Refining a nanobody against the SWIRM domain of SWI3B

The target is the SWIRM domain of SWI3B, a subunit of the SWI/SNF chromatin remodeling complex of Arabidopsis thaliana. The site considered here combines an acidic loop with neighboring helical surfaces that carry nonpolar, polar and basic side chains.

Target sequence: IHVPSYSSWFSWTDINDCEVRSLPEFFDSRSSSKNPKFYLYLRNSIIKQYRDDHPRKISFTDVRRTLVSDVVSIRRVFDFLDSWGLINYNSSASAKPL

Starting nanobody sequence: EVQLVESGGGVVQPGGSLRLSCAASGFTFSEYWMSWVRQAPGKGPEWVSSISNKGSIKMYADSVKGRFTISRDNSKNTLYLQMNSLRPEDTALYYCAKDDGFTTKFDRSSQGTLVTVSS

This is the structural model for those sequences.
Amino acid sequence: IHVPSYSSWFSWTDINDCEVRSLPEFFDSRSSSKNPKFYLYLRNSIIKQYRDDHPRKISFTDVRRTLVSDVVSIRRVFDFLDSWGLINYNSSASAKPL
Amino acid sequence: EVQLVESGGGVVQPGGSLRLSCAASGFTFSEYWMSWVRQAPGKGPEWVSSISNKGSIKMYADSVKGRFTISRDNSKNTLYLQMNSLRPEDTALYYCAKDDGFTTKFDRSSQGTLVTVSS
Repeated sequence: IHVPSYSSWFSWTDINDCEVRSLPEFFDSRSSSKNPKFYLYLRNSIIKQYRDDHPRKISFTDVRRTLVSDVVSIRRVFDFLDSWGLINYNSSASAKPL
Repeated sequence: EVQLVESGGGVVQPGGSLRLSCAASGFTFSEYWMSWVRQAPGKGPEWVSSISNKGSIKMYADSVKGRFTISRDNSKNTLYLQMNSLRPEDTALYYCAKDDGFTTKFDRSSQGTLVTVSS
């Protein structure tokens, strides 16, 4: 699979500071349903679903069919992953988050 | 092979404190989240706490928030659980588990350490 060089921070088993800054609702300890382990589950599930169907792009609707979670959380994580090229990356595109 | 050895359990009175340790070997400890799980007699496993690879993210079950503190020392391959203000309902076998971010069931792979809170 091809990911942008600016996404080399990605780790299946760890969470980078940029994830915490971009998606603080999972890390502020205010909700038992929005927590770091739940984020890790959503993130990795979406990426795995994308990579299982590569090179086909994954849509938000595709993710909603397979993940049982609140739509807001799925949308937030999906858009974050898309912006970092961890899903749906086109090597000819120059998407630079932050 | 993965090996996890828990210690520090015992019998304490309500309101007391214990510090549990988990010595890890057979894997690169610093690359994994670690979790504490407890199992009371006649009950299924209950997740207690988790800590990220570097220790910057710590999570707790609602039943132990404010009373328990998870920590790790990656130079010693050791996980800790500081348990304060212990209650009779904290009585359980405590064990640690390697956590790869996808673990939703924490099967016991070690003996654990018994904590008994009784007056």

All structures and outcomes described here come from computational prediction, and no binding has been measured. Residues are numbered sequentially along each chain, not by an antibody scheme. Each trial makes replacements in the template, the best binder so far. The first template is the starting nanobody, which has no reliable predicted position on the target.

Trial 1 makes the replacements Met59→Glu and Phe102→Gln, and the prediction is as poor as before. Exchanging these nonpolar side chains for polar ones still leaves the binder without a defined position, so there are no contacts to interpret.

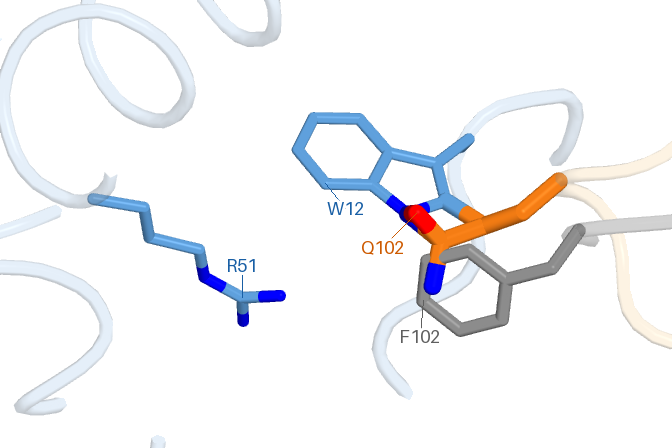
Phe102→Gln near target Trp12 and Arg51, with the old binder overlaid on the new pose, the old side chain in gray, the new one in orange and target residues in blue. Dashes in these pictures mark polar contacts in a single prediction; only those that persist from model to model count as bonds in the text.

Trial 2 combines Glu31→Ala, Met59→Ser and Asp100→Thr. Predicted binding is no better. Removing two negative charges and shortening residue 59 does not settle the binder on the target, and the starting sequence remains the template.

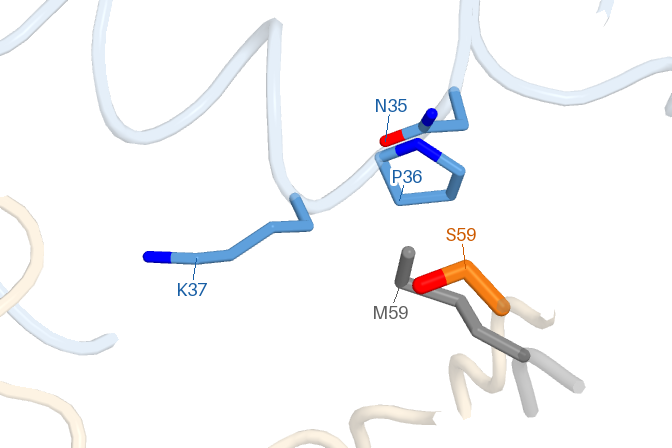
Met59→Ser beside target Asn35, Pro36 and Lys37.

Trial 3 introduces Asn53→Val and Phe102→Tyr, and the binder is predicted to bind far more tightly. A defined interface appears. Binder Val53 rests against target Asp14, while binder Tyr102 lies on target Leu40 and Tyr41 and hydrogen-bonds to Asn44. Tyrosine plausibly suits this patch because it adds a hydroxyl to a ring that can cover nonpolar surface, although this trial alone cannot divide the credit. Both replacements enter the template.

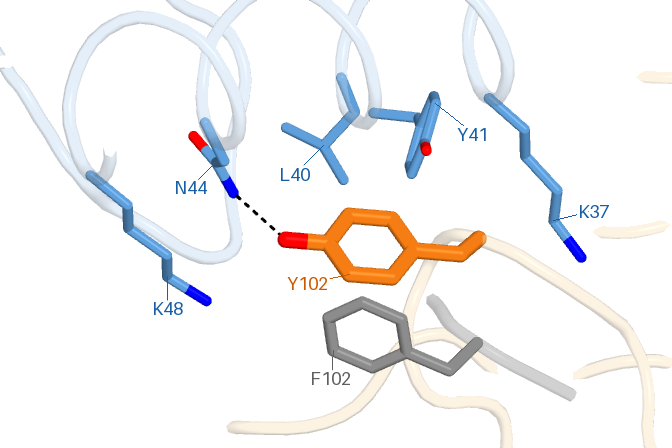
Phe102→Tyr among target Leu40, Tyr41 and Asn44, with the old binder overlaid on the new pose.

Trial 4 makes Glu31→Pro, Trp33→Ile and Ile57→Leu, which are predicted to destabilize the complex greatly. The binder loses its defined position. In the template, Glu31 only grazes target Thr13, but Trp33 hydrogen-bonds to the backbone of that residue and covers target Ile15, Lys37 and Leu40. Binder Ile57 sits against target Ile15, Phe27 and Pro36. Isoleucine lacks both the broad ring and the side-chain NH of tryptophan, making position 33 a likely but unproven cause.

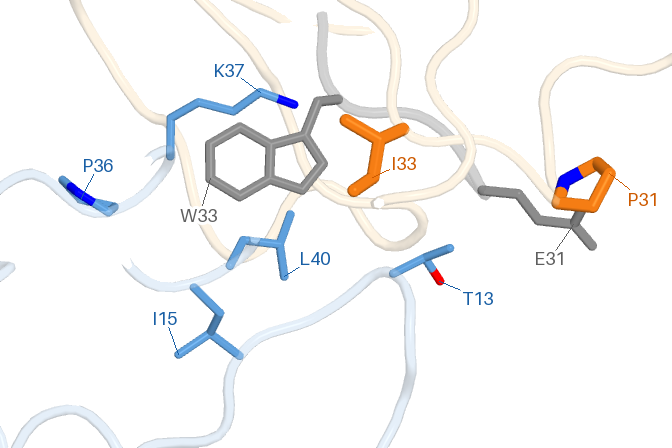
Trp33→Ile and Glu31→Pro with target Thr13, Ile15, Lys37 and Leu40.

Trial 5 tests Ser52→Thr, Val53→Asn and Ile57→Val, leaving predicted binding about the same. Binder Thr52, like serine, hardly reaches target Asp14, and Val57 meets the same residues as isoleucine. Binder Asn53 adds hydrogen bonds to target Thr13 and Asp14. However, binder Met59 leaves target Asn35 and Lys37, and binder Ser50 loses its hydrogen bond to that lysine. Gains and losses may cancel, and the template stays.

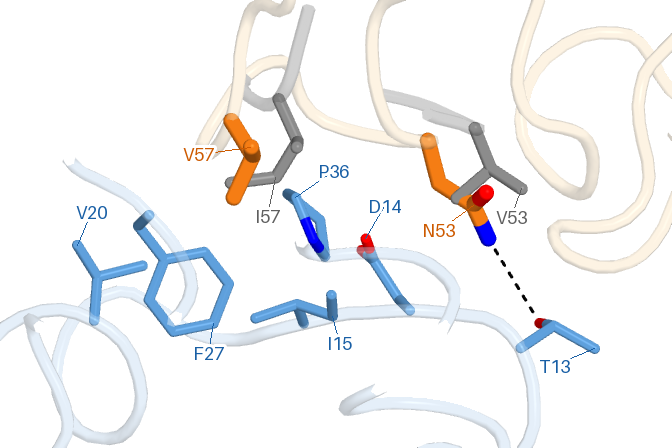
Ile57→Val and Val53→Asn with target Thr13, Asp14, Ile15, Phe27 and Pro36.

Trial 6 pairs Ser52→Thr with Lys54→Ser, and this variant is predicted to bind more weakly. Binder Ser54 hydrogen-bonds to target Asp14, which the lysine only brushed. As in trial 5, though, binder Ser50 and Met59 lose contacts around target Lys37. The new bonds apparently do not compensate, and the pair is set aside.

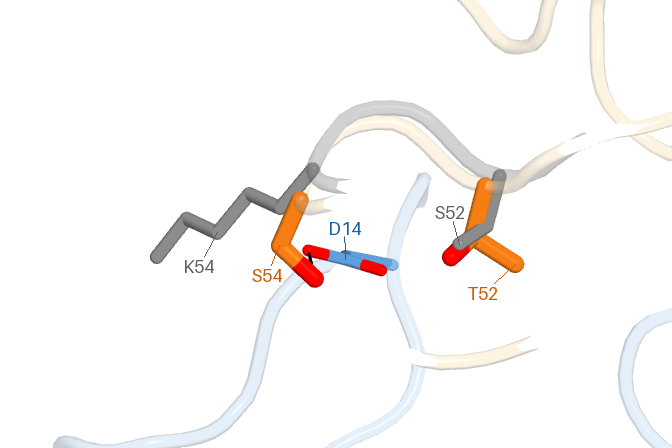
Lys54→Ser and Ser52→Thr beside target Asp14.

Trial 7 brings in Ser52→Asn, Ser56→Tyr and Tyr102→Trp. Much weaker binding is predicted. Where the serines made little contact, binder Asn52 hydrogen-bonds to target Asp14, and Tyr56 to the target backbone at Ile15 and Asp17. Binder Trp102 still covers target Leu40 and Tyr41 but loses the bond to Asn44. That loss, or the added bulk at any of the three positions, may outweigh the gains.

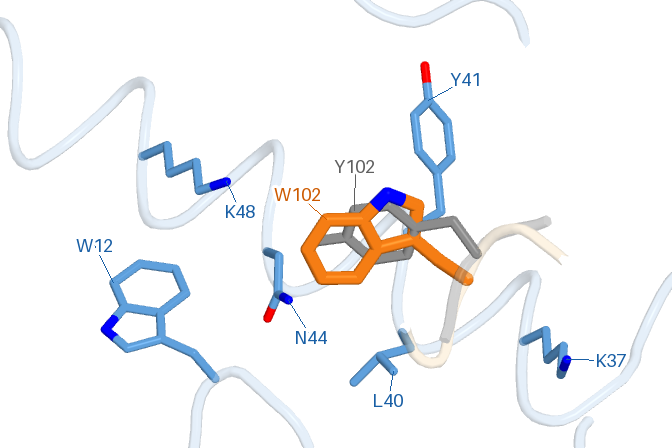
Tyr102→Trp among target Leu40, Tyr41, Asn44 and Lys48.

Trial 8 combines Ser52→Thr, Val53→Pro and Lys54→Ser, and the set is predicted to stabilize the complex. Binder Pro53 lies against target Thr13 as well as Asp14. Binder Ser54 and Ser56 both hydrogen-bond to that aspartate, and Ser56 also bonds to the backbone of target Ile15. This variant differs from that of trial 6 only by the proline, which therefore turns a loss into a gain. Its ring restricts the backbone and may hold the binder loop in a shape that matches the target loop. All three replacements are carried forward.

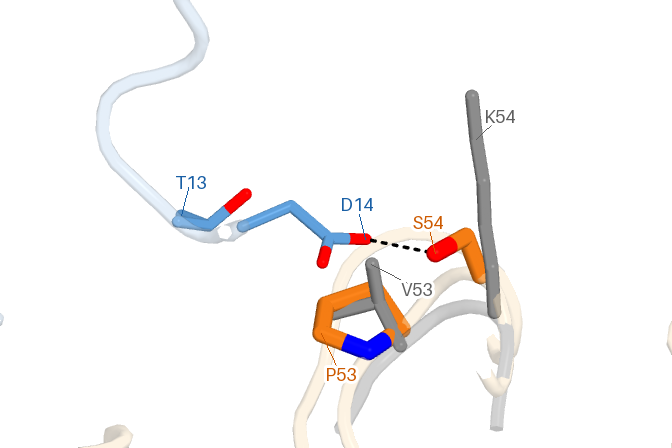
Val53→Pro and Lys54→Ser beside target Thr13 and Asp14.

In trial 9, Gly101→Phe, Tyr102→Ile and Thr103→Gln are predicted to destabilize the complex severely. Binder Phe101 reaches target Leu40 and Asn44, but Ile102 makes no lasting contact, and Gln103 stays as marginal as threonine. A ring at position 101 seems unable to stand in for the tyrosine, although losing the flexibility of glycine may also matter.

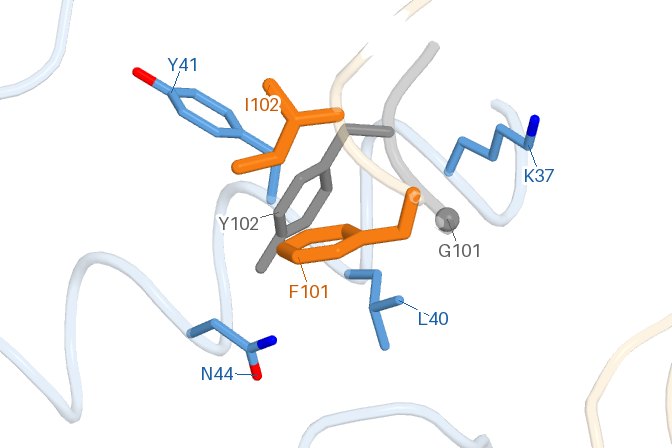
Gly101→Phe and Tyr102→Ile with target Lys37, Leu40, Tyr41 and Asn44.

Trial 10 restores starting residues through Thr52→Ser, Pro53→Asn and Ser54→Lys, and the binder is predicted to bind far more weakly. Binder Asn53 hydrogen-bonds to target Thr13, but the bonds from binder positions 54 and 56 to the acidic loop disappear, consistent with a loop less well matched to its partner. This variant is simply the starting nanobody with Tyr102, and it still has a defined position. The tyrosine is thus enough to place the binder in the model.

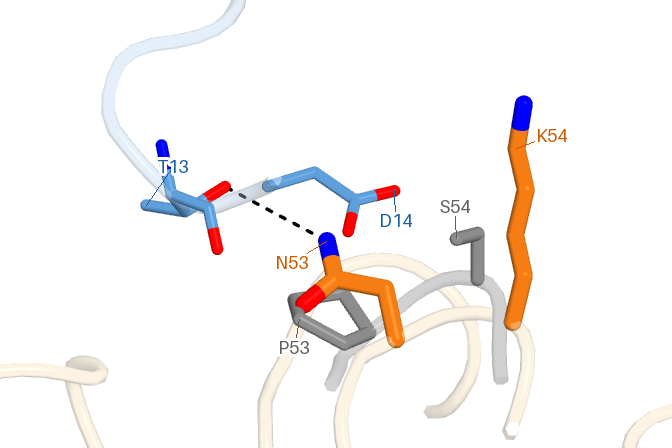
Pro53→Asn and Ser54→Lys beside target Thr13 and Asp14.

Trial 11 makes Ser54→Arg, Thr104→Ser and Asp107→Glu, which together are predicted to destabilize the complex. Binder Arg54 forms a salt bridge with target Asp14, but binder Ser56 gives up its bonds to the same loop. Binder Ser104 lacks the bond that threonine made to target Lys37, and residue 107 has no lasting contact in either form. An attractive charge pair does not guarantee a net gain.

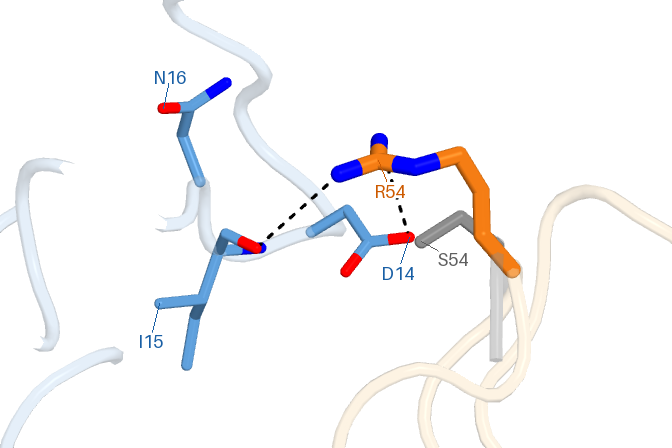
Ser54→Arg with target Asp14, Ile15 and Asn16.

With Ser56→Val and Phe106→Tyr, the variant in trial 12 is predicted to bind slightly more weakly. Valine has no hydroxyl, so the bonds from position 56 to target Asp14 and Ile15 vanish. Binder Pro53 also leaves target Thr13, and binder Met59 leaves target Asn35 and Lys37. A new hydrogen bond from binder Tyr106 to that lysine may offset part of the cost, but the template is unchanged.

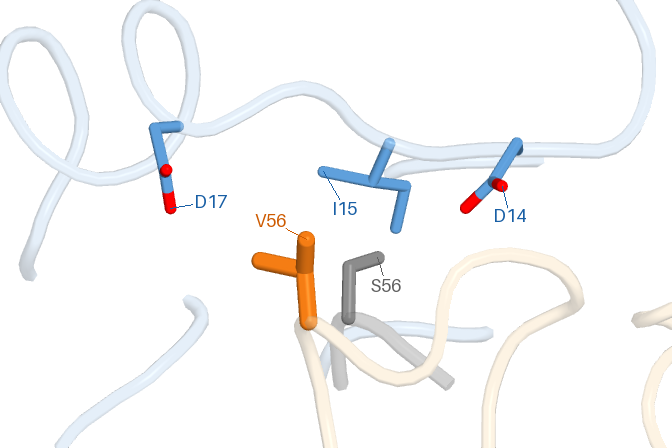
Ser56→Val with target Asp14, Ile15 and Asp17.

Trial 13 tests Trp33→Tyr, Thr52→Ser and Ile57→Leu. The predicted destabilization is large, and the binder can no longer be placed reliably. Tyrosine may fail to reproduce the reach of tryptophan from target Thr13 to Leu40. Yet this trial shares Ile57→Leu with trial 4, so a poor fit of leucine against target Ile15, Phe27 and Pro36 could also explain both results.

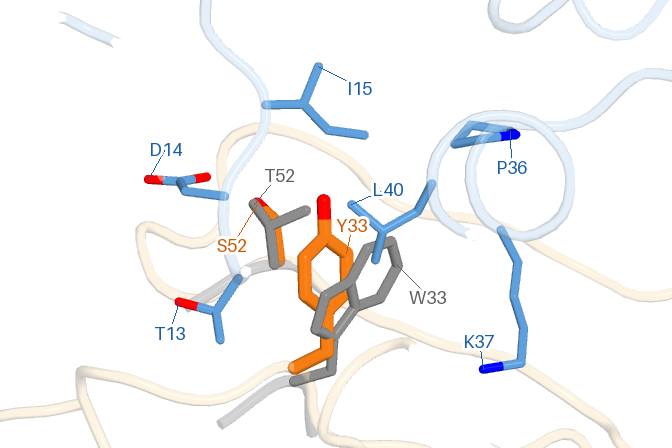
Trp33→Tyr and Thr52→Ser with target Thr13, Asp14, Ile15, Lys37 and Leu40.

Trial 14 makes Ser54→Arg and Asp107→Glu, with essentially no change in predicted binding, so the template stays. Binder Arg54 again gains the salt bridge to target Asp14 while binder Ser56 loses its bonds, apparently an even exchange. Comparison with trial 11 points to Thr104→Ser as the harmful replacement there. The contacts do not readily explain why, since the bond from position 104 to target Lys37 is lost in both variants.

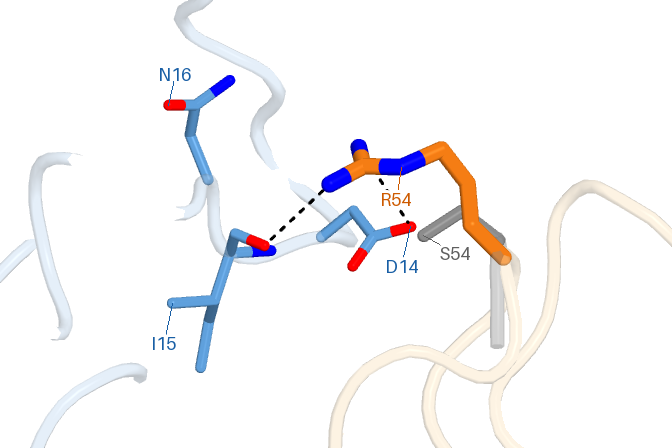
Ser54→Arg beside target Asp14, Ile15 and Asn16.

Trial 15 combines Ser56→Val, Ile57→Val and Phe106→Tyr, and the binder is predicted to bind more tightly. Binder Val56 trades the hydrogen bonds of serine for contact with target Asp17. Target Lys37 gains bonds to binder Tyr106 and the Thr103 backbone while losing the one to Thr104. Only Ile57→Val separates this variant from that of trial 12. Valine touches the same target residues as isoleucine, so its smaller size may help by letting its neighbors settle, as the retained contacts of binder Met59 suggest. The benefit may depend on context, since trial 5 included it without a net gain. All three replacements join the template.

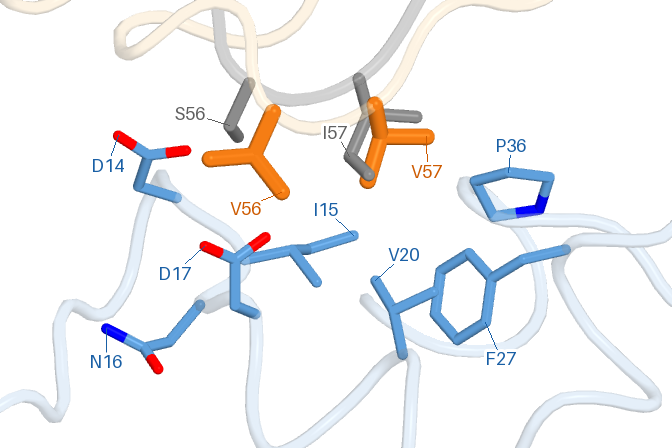
Ile57→Val and Ser56→Val with target Ile15, Asp17, Phe27 and Pro36.

Trial 16 introduces Gly101→Tyr and Thr103→Tyr, and weaker binding is predicted. Binder Tyr101 reaches target Thr13 and Leu40, while binder Trp33 loses contact with target Pro36 and Leu40, suggesting that the rings compete for space. Binder Tyr103 only keeps the backbone bond to target Lys37 that threonine already made.

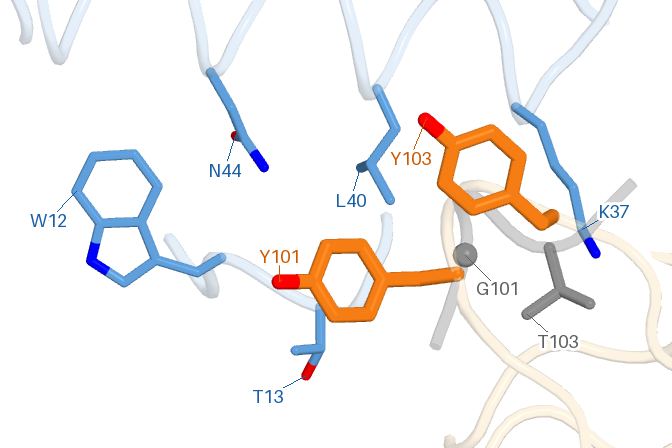
Gly101→Tyr and Thr103→Tyr with target Thr13, Lys37 and Leu40.

The best design is that of trial 15, which has a confidently modelled interface and is predicted to bind far more tightly than the starting nanobody. It carries Ser52→Thr, Asn53→Pro, Lys54→Ser, Ser56→Val, Ile57→Val, Phe102→Tyr and Phe106→Tyr.

Final sequence: EVQLVESGGGVVQPGGSLRLSCAASGFTFSEYWMSWVRQAPGKGPEWVSSITPSGVVKMYADSVKGRFTISRDNSKNTLYLQMNSLRPEDTALYYCAKDDGYTTKYDRSSQGTLVTVSS

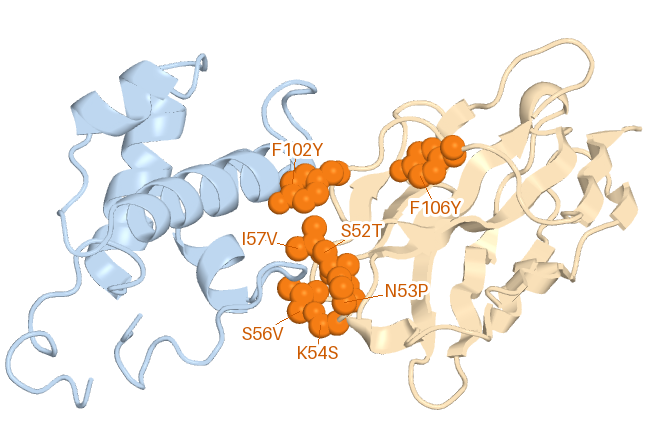
The whole final complex, with the target in pale blue, the binder in pale orange and side chains that differ from the start as orange spheres.

The predictions favor a binder built around two aromatic residues. Tyr102 covers target Leu40 and Tyr41 and bonds to Asn44, while Trp33 spans target Ile15, Pro36, Lys37 and Leu40 and bonds to the Thr13 backbone. Along the acidic loop they favor compact binder residues: a rigid Pro53, a hydrogen-bond donor such as Ser54 for target Asp14, and Val56 when paired with Val57, which fits the nonpolar patch at target Ile15, Phe27 and Pro36. Target Lys37 is enclosed by binder Met59, a salt bridge from Asp99, and hydrogen bonds from Tyr106 and the Thr103 backbone.

The predictions disfavor serine at binder position 104, as well as variants that replace Trp33 or Tyr102, put leucine at 57 or place a large ring at 101, although these latter changes appear only in combinations. Added hydrogen bonds and salt bridges are not expected to help by themselves when they displace existing contacts.